# Minibinder variants against a Tessaracoccus DUF6966 protein

The target was the DUF6966 domain-containing protein from Tessaracoccus.

Target sequence: MTNDQDVQARTASFLAHAREVEAILQEAGEVKWLQWISRAIADVEASRVAGFELVLAGFRGGMGSFNDFVIHPLNGHTVTRDAVEQVNDRLRREASAAVADARFVTRALGR

Starting binder: EDEIKKILKAMSKEELIEMYKFLKIVAPSPGDVSLEEIKKLLDTGDPENTETVEQLLYLRAKNLYERIKRERKKKKKQ

Predicted complex (target, then binder):
Amino acid sequence: MTNDQDVQARTASFLAHAREVEAILQEAGEVKWLQWISRAIADVEASRVAGFELVLAGFRGGMGSFNDFVIHPLNGHTVTRDAVEQVNDRLRREASAAVADARFVTRALGR
Amino acid sequence: EDEIKKILKAMSKEELIEMYKFLKIVAPSPGDVSLEEIKKLLDTGDPENTETVEQLLYLRAKNLYERIKRERKKKKKQ
């Protein structure tokens, strides 16, 4: 009972943070990571735990992961130089919150 | 203030180029600007181009530092 309420709350929290990540990436014109987060959102909205696991996989280990990604005009993104630091800080904050929610839910479901 | 920003501000053009080469090896990200375009920007001598390159390097270095820090915490928990 309490565990189910916590999972429902953290799932809602996950979606709120993931949708913010999606909005940031869409506004910046990022294609690859936008597809990733949009797929994760769709999976979770359809009650598929794979969406949480997809987000966690983007942060797991190594070179080429979301950990190394930055939004920047030199990388072809639609962002002013003055806004770059704020946009990336917001991206990291929202993504980290989504990861924390995803970890909570996957652990609660035995995954 | 942030030590990474201080270090980058003190770097020569050649040092900035070498740092970007290093980052492309250890933290590659799809869609990253080419090393040749970075060289072109720095070769203009325009301080705004240098600041733009420094900003990119700062963000990439910060992300790498945070990744390494997380990996060190995982080892401590073993």
């Amino acid at each position: 009972m309490t565990n189910d309420q916590d999972v429902q709350a953290r799932t809602a929290s996950f979606l709120a943070h993931a949708r913010e990540v999606e909005a940031i990436l869409q506004e910046a014109g990022e294609v690859k990571w936008l597809q990733w987060i949009s797929r994760a959102i769709a999976d979770v909205e359809a009650s598929r735990v794979a969406g949480f696991e997809l987000v966690l996989a983007g942060f797991r280990g190594g070179m080429g992961s979301f950990n190394d990604f930055v939004i920047h005009p030199l990388n072809g993104h639609t962002v002013t130089r003055d806004a770059v630091e704020q946009v990336n800080d917001r991206l990291r904050r929202e993504a980290s919150a989504a990861v924390a929610d995803a970890r909570f839910v996957t652990r609660a479901l035995g995954r | 203030e942030d030590e990474i920003k201080k270090i980058l501000k003190a770097m020569s053009k050649e040092e900035l180029i070498e740092m970007y080469k290093f980052l492309k090896i250890v933290a590659p990200s799809p869609g990253d600007v080419s090393l040749e375009e970075i060289k072109k920007l720095l070769d203009t001598g325009d301080p705004e181009n240098t600041e733009t390159v420094e900003q990119l390097l700062y963000l990439r270095a910060k992300n790498l530092y945070e990744r390494i820090k997380r990996e060190r915490k995982k080892k401590k928990k073993q």

All structures and binding outcomes here were predicted by computer, and none was measured.

## The binder's loop and the start of helix 4

Ala27Asn/Val53Ile pushed predicted binding downward, so the starting design remained the incumbent. Binder Asn27, in a loop, rested on target Asp68 as alanine had, and position 53, in helix 4, still only grazed target Leu74. Binder Leu41 lost its packing on Leu74, which may have mattered, but the two substitutions could not be judged separately.

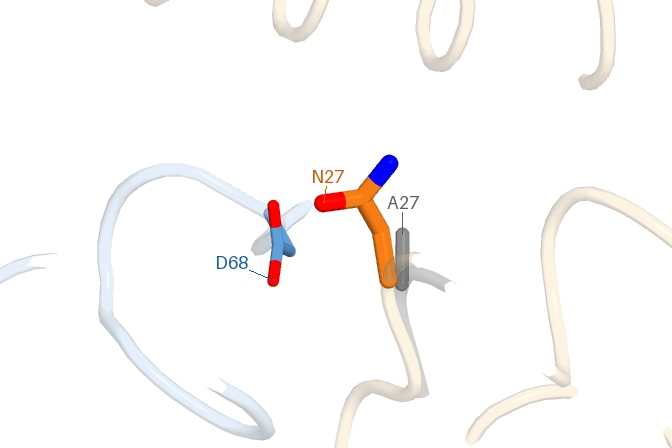
Ala27Asn beside target Asp68, with the old side chain gray, the new one orange and target residues blue. Dashes in these pictures mark polar contacts in a single prediction; the description keeps to bonds found in a majority of the models.

Glu48Met yielded a binder predicted to grip about as firmly as the incumbent, and it was not kept. The backbone of binder Glu48, in helix 4, had hydrogen-bonded to target Arg81, whereas methionine hardly reached that residue. The bond was apparently dispensable.

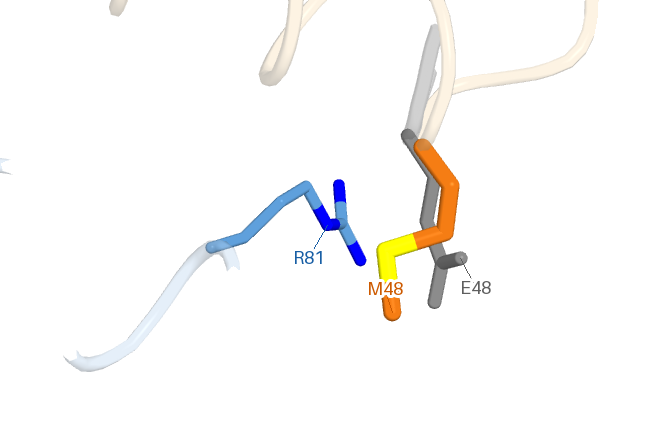
Glu48Met beside target Arg81.

Following Pro28Arg, the binder was predicted to bind more weakly. The loop proline had packed on target Met63 and shared a backbone hydrogen bond with Gly64. Arginine did neither, only brushing target Gly62, Gly64 and Asp68. Proline's ring restricts the backbone and may have held the loop in a suitable shape.

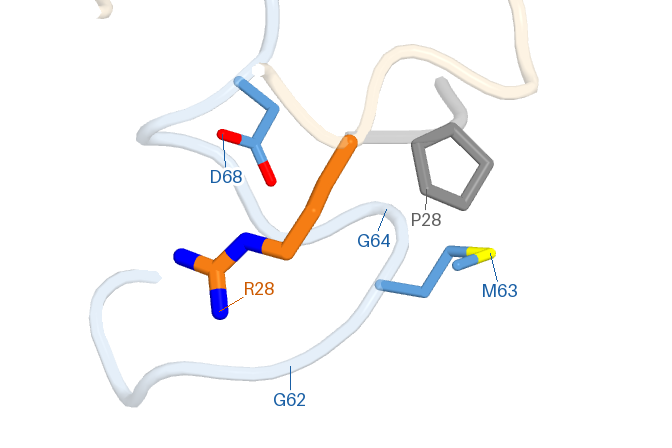
Pro28Arg with target Gly62, Met63, Gly64 and Asp68.

Pro28Leu/Arg67Ser drove predicted binding sharply down. Although nonpolar, binder Leu28 made only glancing contact with target Met63 and Gly64. In helix 4, binder Arg67 had packed on target Asn67 and formed a salt bridge with Asp68, and the short, neutral serine kept neither interaction. Either loss could have contributed.

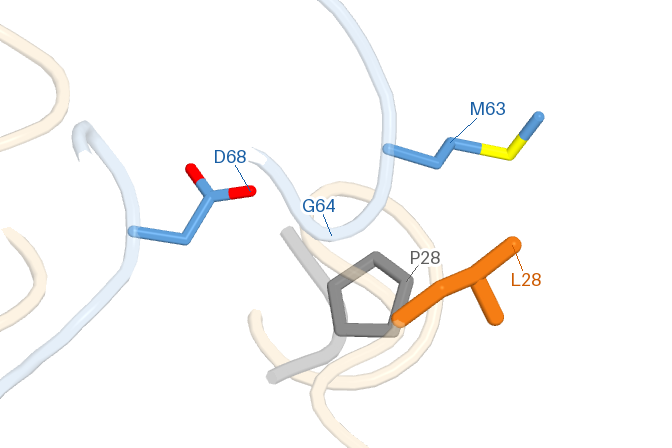
Pro28Leu with target Met63, Gly64 and Asp68.

## Helix 4 opposite target His72 and Arg81

Gln55Ser gave a firmer predicted grip and became the incumbent. Binder Gln55 had packed on target His72 and Val84 and hydrogen-bonded to His72 and the Arg81 backbone. Serine kept only the His72 bond, but the backbone of binder Leu56 gained its own bond to His72, and binder Leu59 now packed on target Glu85. The smaller side chain may have let the helix settle more snugly.

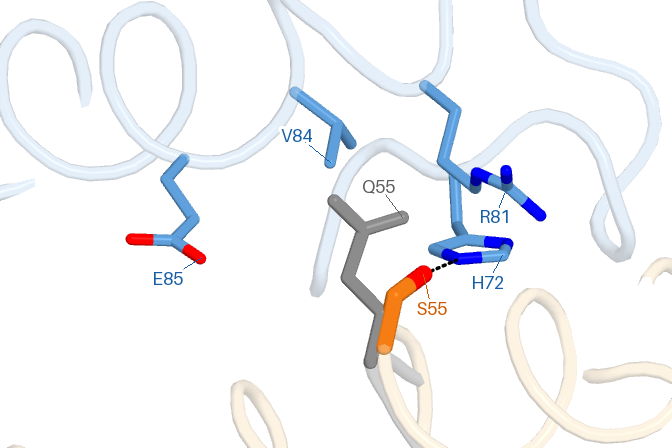
Gln55Ser among target His72, Arg81, Val84 and Glu85.

After Ser55Arg, predicted binding was much weaker. Arginine made a salt bridge with target Glu85 but gave up the hydrogen bond to His72. The bond from binder Leu56 to His72 also went, as did the salt bridge between binder Glu51 and target Arg81. A new charge pair evidently did not make up for putting a long side chain here.

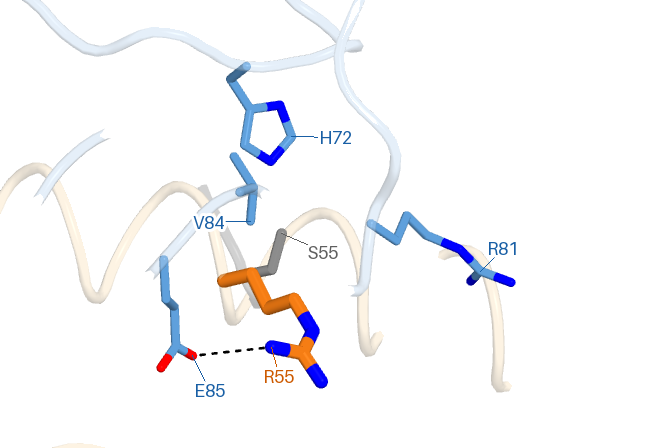
Ser55Arg among target His72, Arg81, Val84 and Glu85.

Glu51Lys/Arg60Lys moved predicted binding upward, and both substitutions were carried forward. Binder position 51 traded its salt bridge with target Arg81 for packing on that residue. Binder Lys60 only skimmed target Val70, where arginine had packed, and binder Ser29 stopped packing on target Asp68. These contacts did not explain the gain, and neither substitution was tested alone.

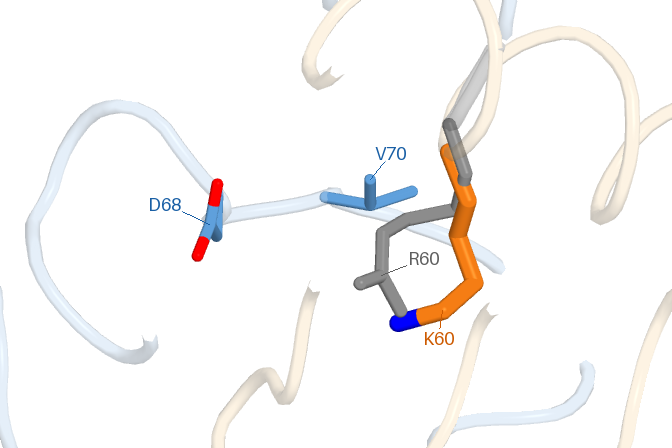
Arg60Lys with target Asp68 and Val70.

## The binder's loop and the far end of helix 4

Val33Leu/Arg67Trp produced a binder with a far looser predicted grip than the incumbent. Binder Leu33 still packed on target Leu74, but its backbone bonded to Leu74 instead of Asn75. Binder Trp67 lay against target Gly61, Gly62 and Asn67 and bonded to the Gly61 backbone, yet could not replace arginine's salt bridge with Asp68. Binder Ala27 and Pro28 also lost packing, suggesting that the pair had disturbed the loop.

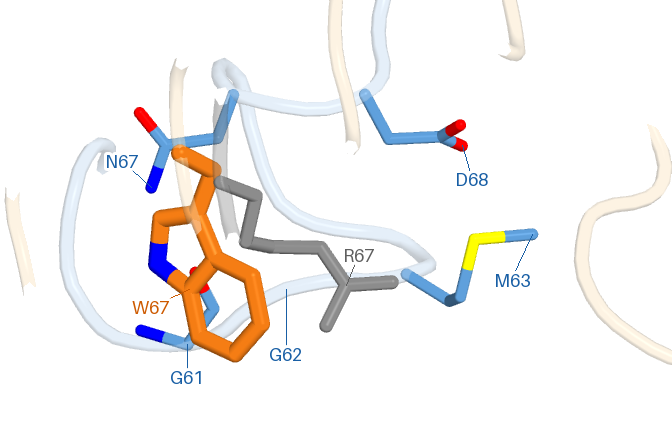
Arg67Trp with target Gly61, Gly62, Met63, Asn67 and Asp68.

With Ser29Tyr, the binder was predicted to bind more strongly, and this variant became the incumbent. The loop serine had made a hydrogen bond to the backbone of target Val70. Tyrosine instead bonded to target Glu30 and His77 and packed against both, as well as Phe69 and Asn75. Its broad ring and polar tip seemed well matched to this mixed aromatic and polar patch. Binder Val26 also gained packing on target Met63.

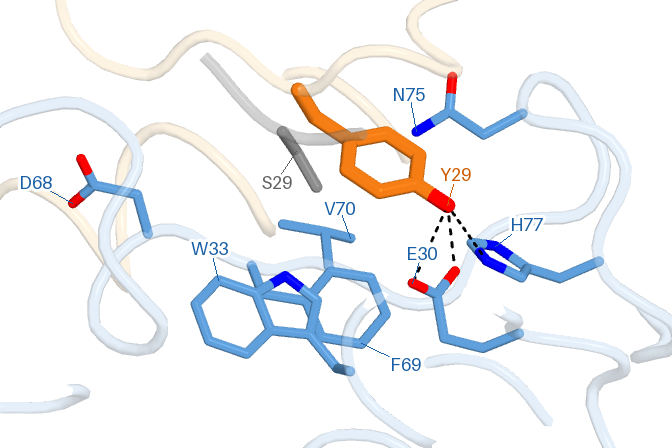
Ser29Tyr with target Glu30, Trp33, Asp68, Phe69, Val70, Asn75 and His77.

Gly31His left predicted binding essentially where it was and was not adopted. Glycine and histidine alike made only marginal contact with target Asn75, so this binder loop position seemed to have room for a side chain but little use for this one.

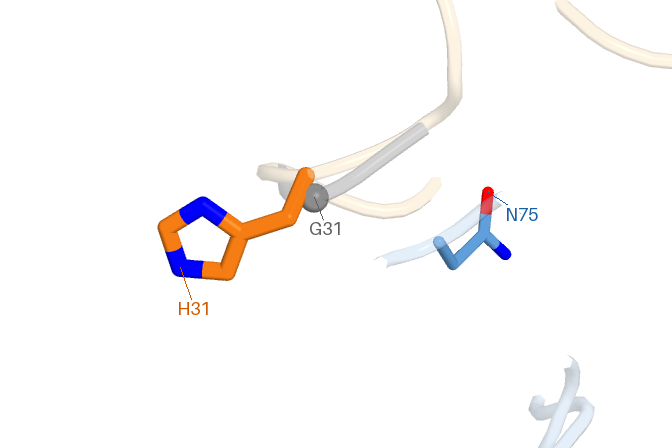
Gly31His beside target Asn75.

Leu64Phe gave much the same predicted grip as the incumbent, which stayed in place. Both nonpolar residues, in the binder's helix 4, sat at the fringe of target Asp68. Binder Val26 lost its packing on target Met63 at no evident cost.

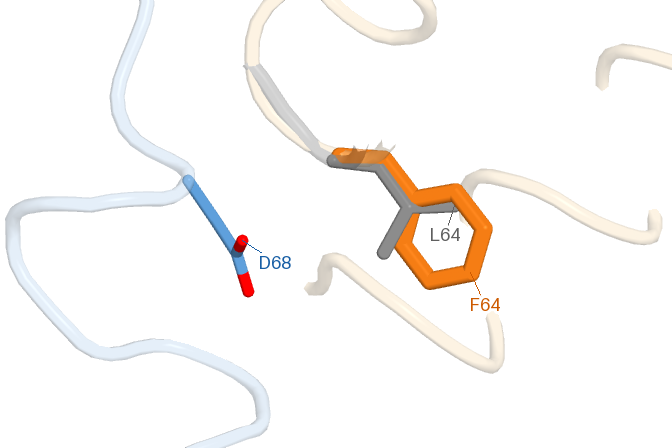
Leu64Phe beside target Asp68.

Following Ala27Tyr/Pro28Gln, modelled binding was far weaker. Binder Tyr27 packed on target Asp68 as alanine had, while Gln28 kept proline's contact with Met63 but lost Gly64. Next door, binder Tyr29 no longer packed on target Glu30 or Asn75. Together, the substitutions may have shifted the loop that positioned this tyrosine.

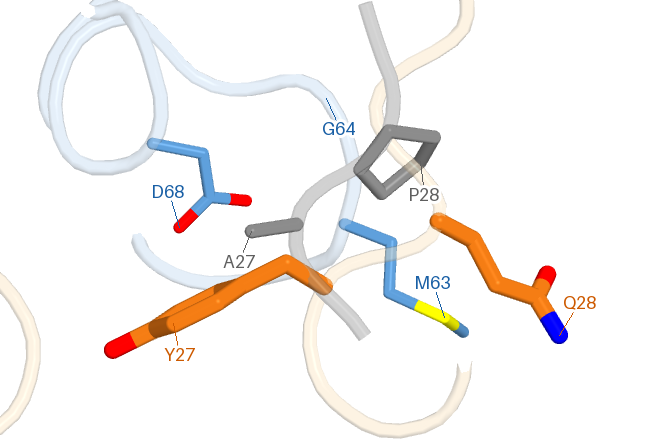
Ala27Tyr/Pro28Gln with target Met63, Gly64 and Asp68.

## The middle of helix 4 and the loop's flanks

Leu56Ala/Leu59Met sent predicted binding steeply downward. Binder Met59 retained leucine's contacts with target Val70, Val84, Glu85 and Asn88. Binder Ala56 still engaged target His72 but no longer reached Leu74, and binder Lys51 came close to the like-charged target Arg81. Lost nonpolar packing at position 56 was a plausible cause, though the methionine could not be cleared.

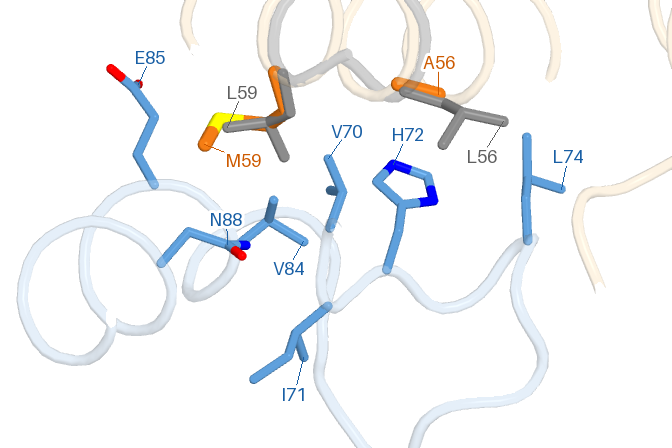
Leu56Ala/Leu59Met with target Val70, Ile71, His72, Leu74, Val84, Glu85 and Asn88.

Pro28Ser yielded a binder expected to hold the target less firmly than the incumbent. Serine made a backbone hydrogen bond with target Gly64 in place of proline's packing on Met63 and Gly64. Binder Tyr29 picked up contacts with target Trp33 and Gly64 but lost its bond to Glu30. This again suggested that proline helped set the loop's shape.

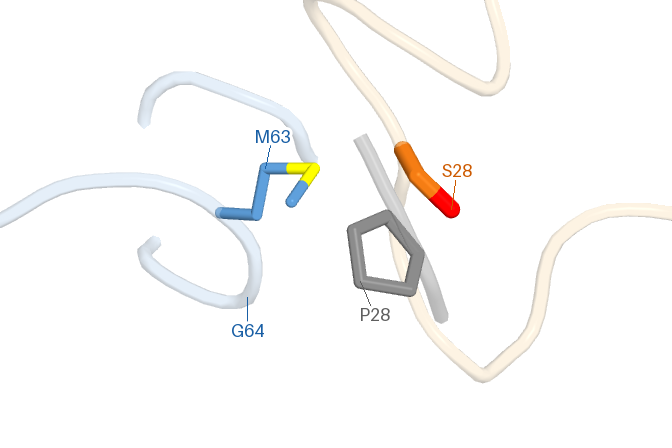
Pro28Ser with target Met63 and Gly64.

After Asn63Glu, the binder was predicted to bind much more weakly. Binder Asn63, in helix 4, had packed on target Asp68 and hydrogen-bonded to the Phe69 backbone. Glutamate exchanged these for packing and a salt bridge with target Arg92. Unlike an amide, its carboxylate cannot donate a hydrogen bond, and it probably made a poor neighbor for the acidic Asp68.

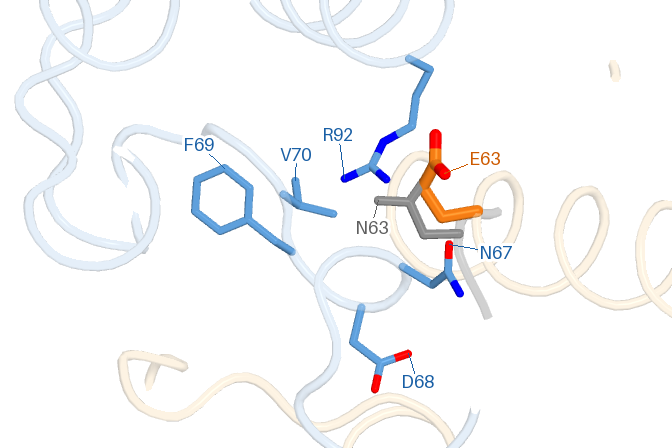
Asn63Glu with target Asn67, Asp68, Phe69, Val70 and Arg92.

Val26Ile/Lys51Gly lowered predicted binding. Binder Ile26, just before the loop, only grazed target Met63, where valine had packed, and binder Gly51 lacked a side chain to lay against target Arg81. Glycine also tends to destabilize helices, but the decline could not be assigned to one substitution.

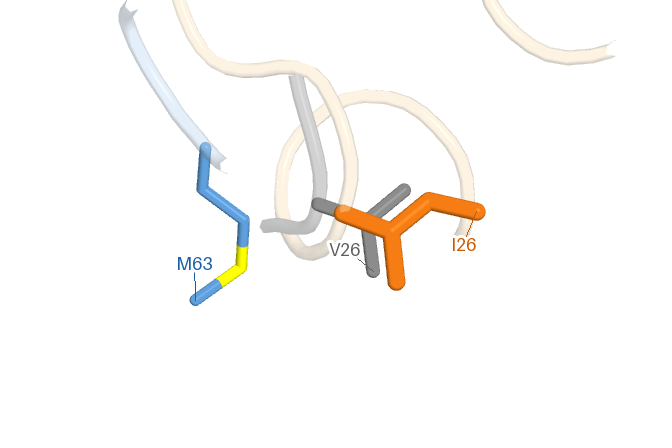
Val26Ile beside target Met63.

Val33Tyr made the predicted grip far less firm. Like leucine earlier, tyrosine packed on target Leu74 and moved the backbone hydrogen bond from Asn75 to Leu74. Binder Pro30 also came off target Lys32, and binder Asn63 off target Asp68. The loop seemed to accommodate compact valine better than a larger side chain.

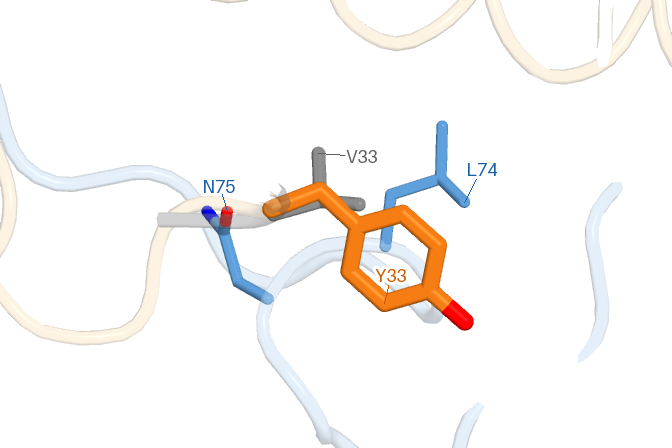
Val33Tyr with target Leu74 and Asn75.

## Helix 4 near target Asp68 and Val70

With Leu64Asp, predicted binding was much weaker. Leucine had scarcely met target Asp68, and aspartate made no lasting target contact. Binder Val26, Pro28 and Tyr29 each lost some packing, although Tyr29 gained target Trp33. Since phenylalanine had been tolerated, a nonpolar residue here may have supported the binder's own fold, or the new negative charge may have repelled Asp68.

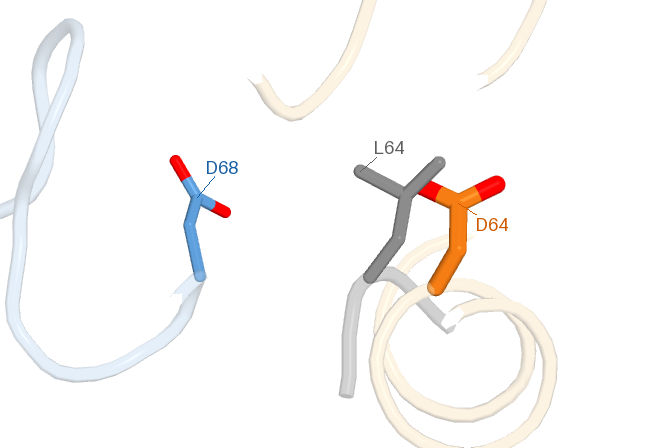
Leu64Asp near target Asp68.

Lys60Leu pulled predicted binding far down. Lysine and leucine both packed on target Val70, so the direct contact did not account for it. Binder Val26, Ala27 and Pro28 lost packing on target Met63, Asp68 and Gly64, respectively. A positive charge, which arginine had also supplied, may have helped seat this region near the acidic Asp68.

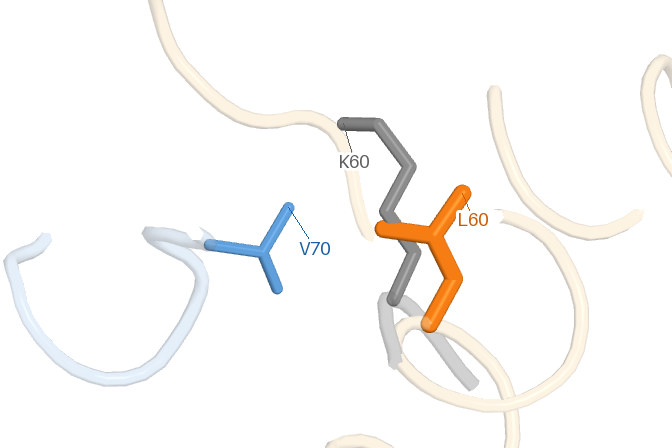
Lys60Leu beside target Val70.

## The best design and what the target wants

The best design carried Ser29Tyr/Glu51Lys/Gln55Ser/Arg60Lys. It was predicted to bind far better than the starting design, and its interface was modelled with confidence.

Final binder: EDEIKKILKAMSKEELIEMYKFLKIVAPYPGDVSLEEIKKLLDTGDPENTKTVESLLYLKAKNLYERIKRERKKKKKQ

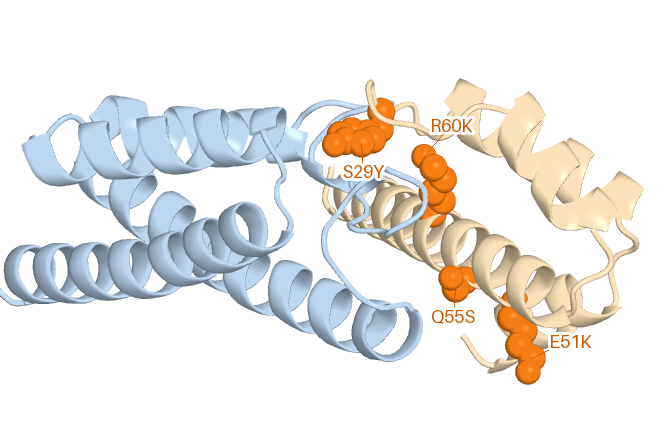
The final complex, with the target pale blue, the binder pale orange and the side chains that differ from the start shown as orange spheres.

The predictions favored an interface carried by the binder's helix 4 and the loop spanning positions 27 to 33. In the loop, they favored proline at 28 against target Met63 and Gly64, tyrosine at 29 reaching target Glu30, Phe69 and His77, and compact valine at 33 on target Leu74.

Along the helix, they favored a small hydrogen-bonding residue at 55 for target His72, a positive side chain at 60, a neutral amide at 63 for the target's Phe69 backbone, and a large nonpolar residue at 64. Leucines at 56 and 59, covering target Leu74, Val70 and Val84, also looked worth keeping, as did lysine at 51 and arginine at 67 with its salt bridge to target Asp68, though these were only changed in pairs. Binder positions 31 and 48 each tolerated the one substitution tried.

The predictions argued against replacing binder Pro28, adding bulk at 33 or 55, removing the charge at 60, and placing an acid at 63 or 64. New salt bridges to target Glu85 or Arg92 did not pay when they came at the expense of hydrogen bonds to the target's loop around Phe69 and His72.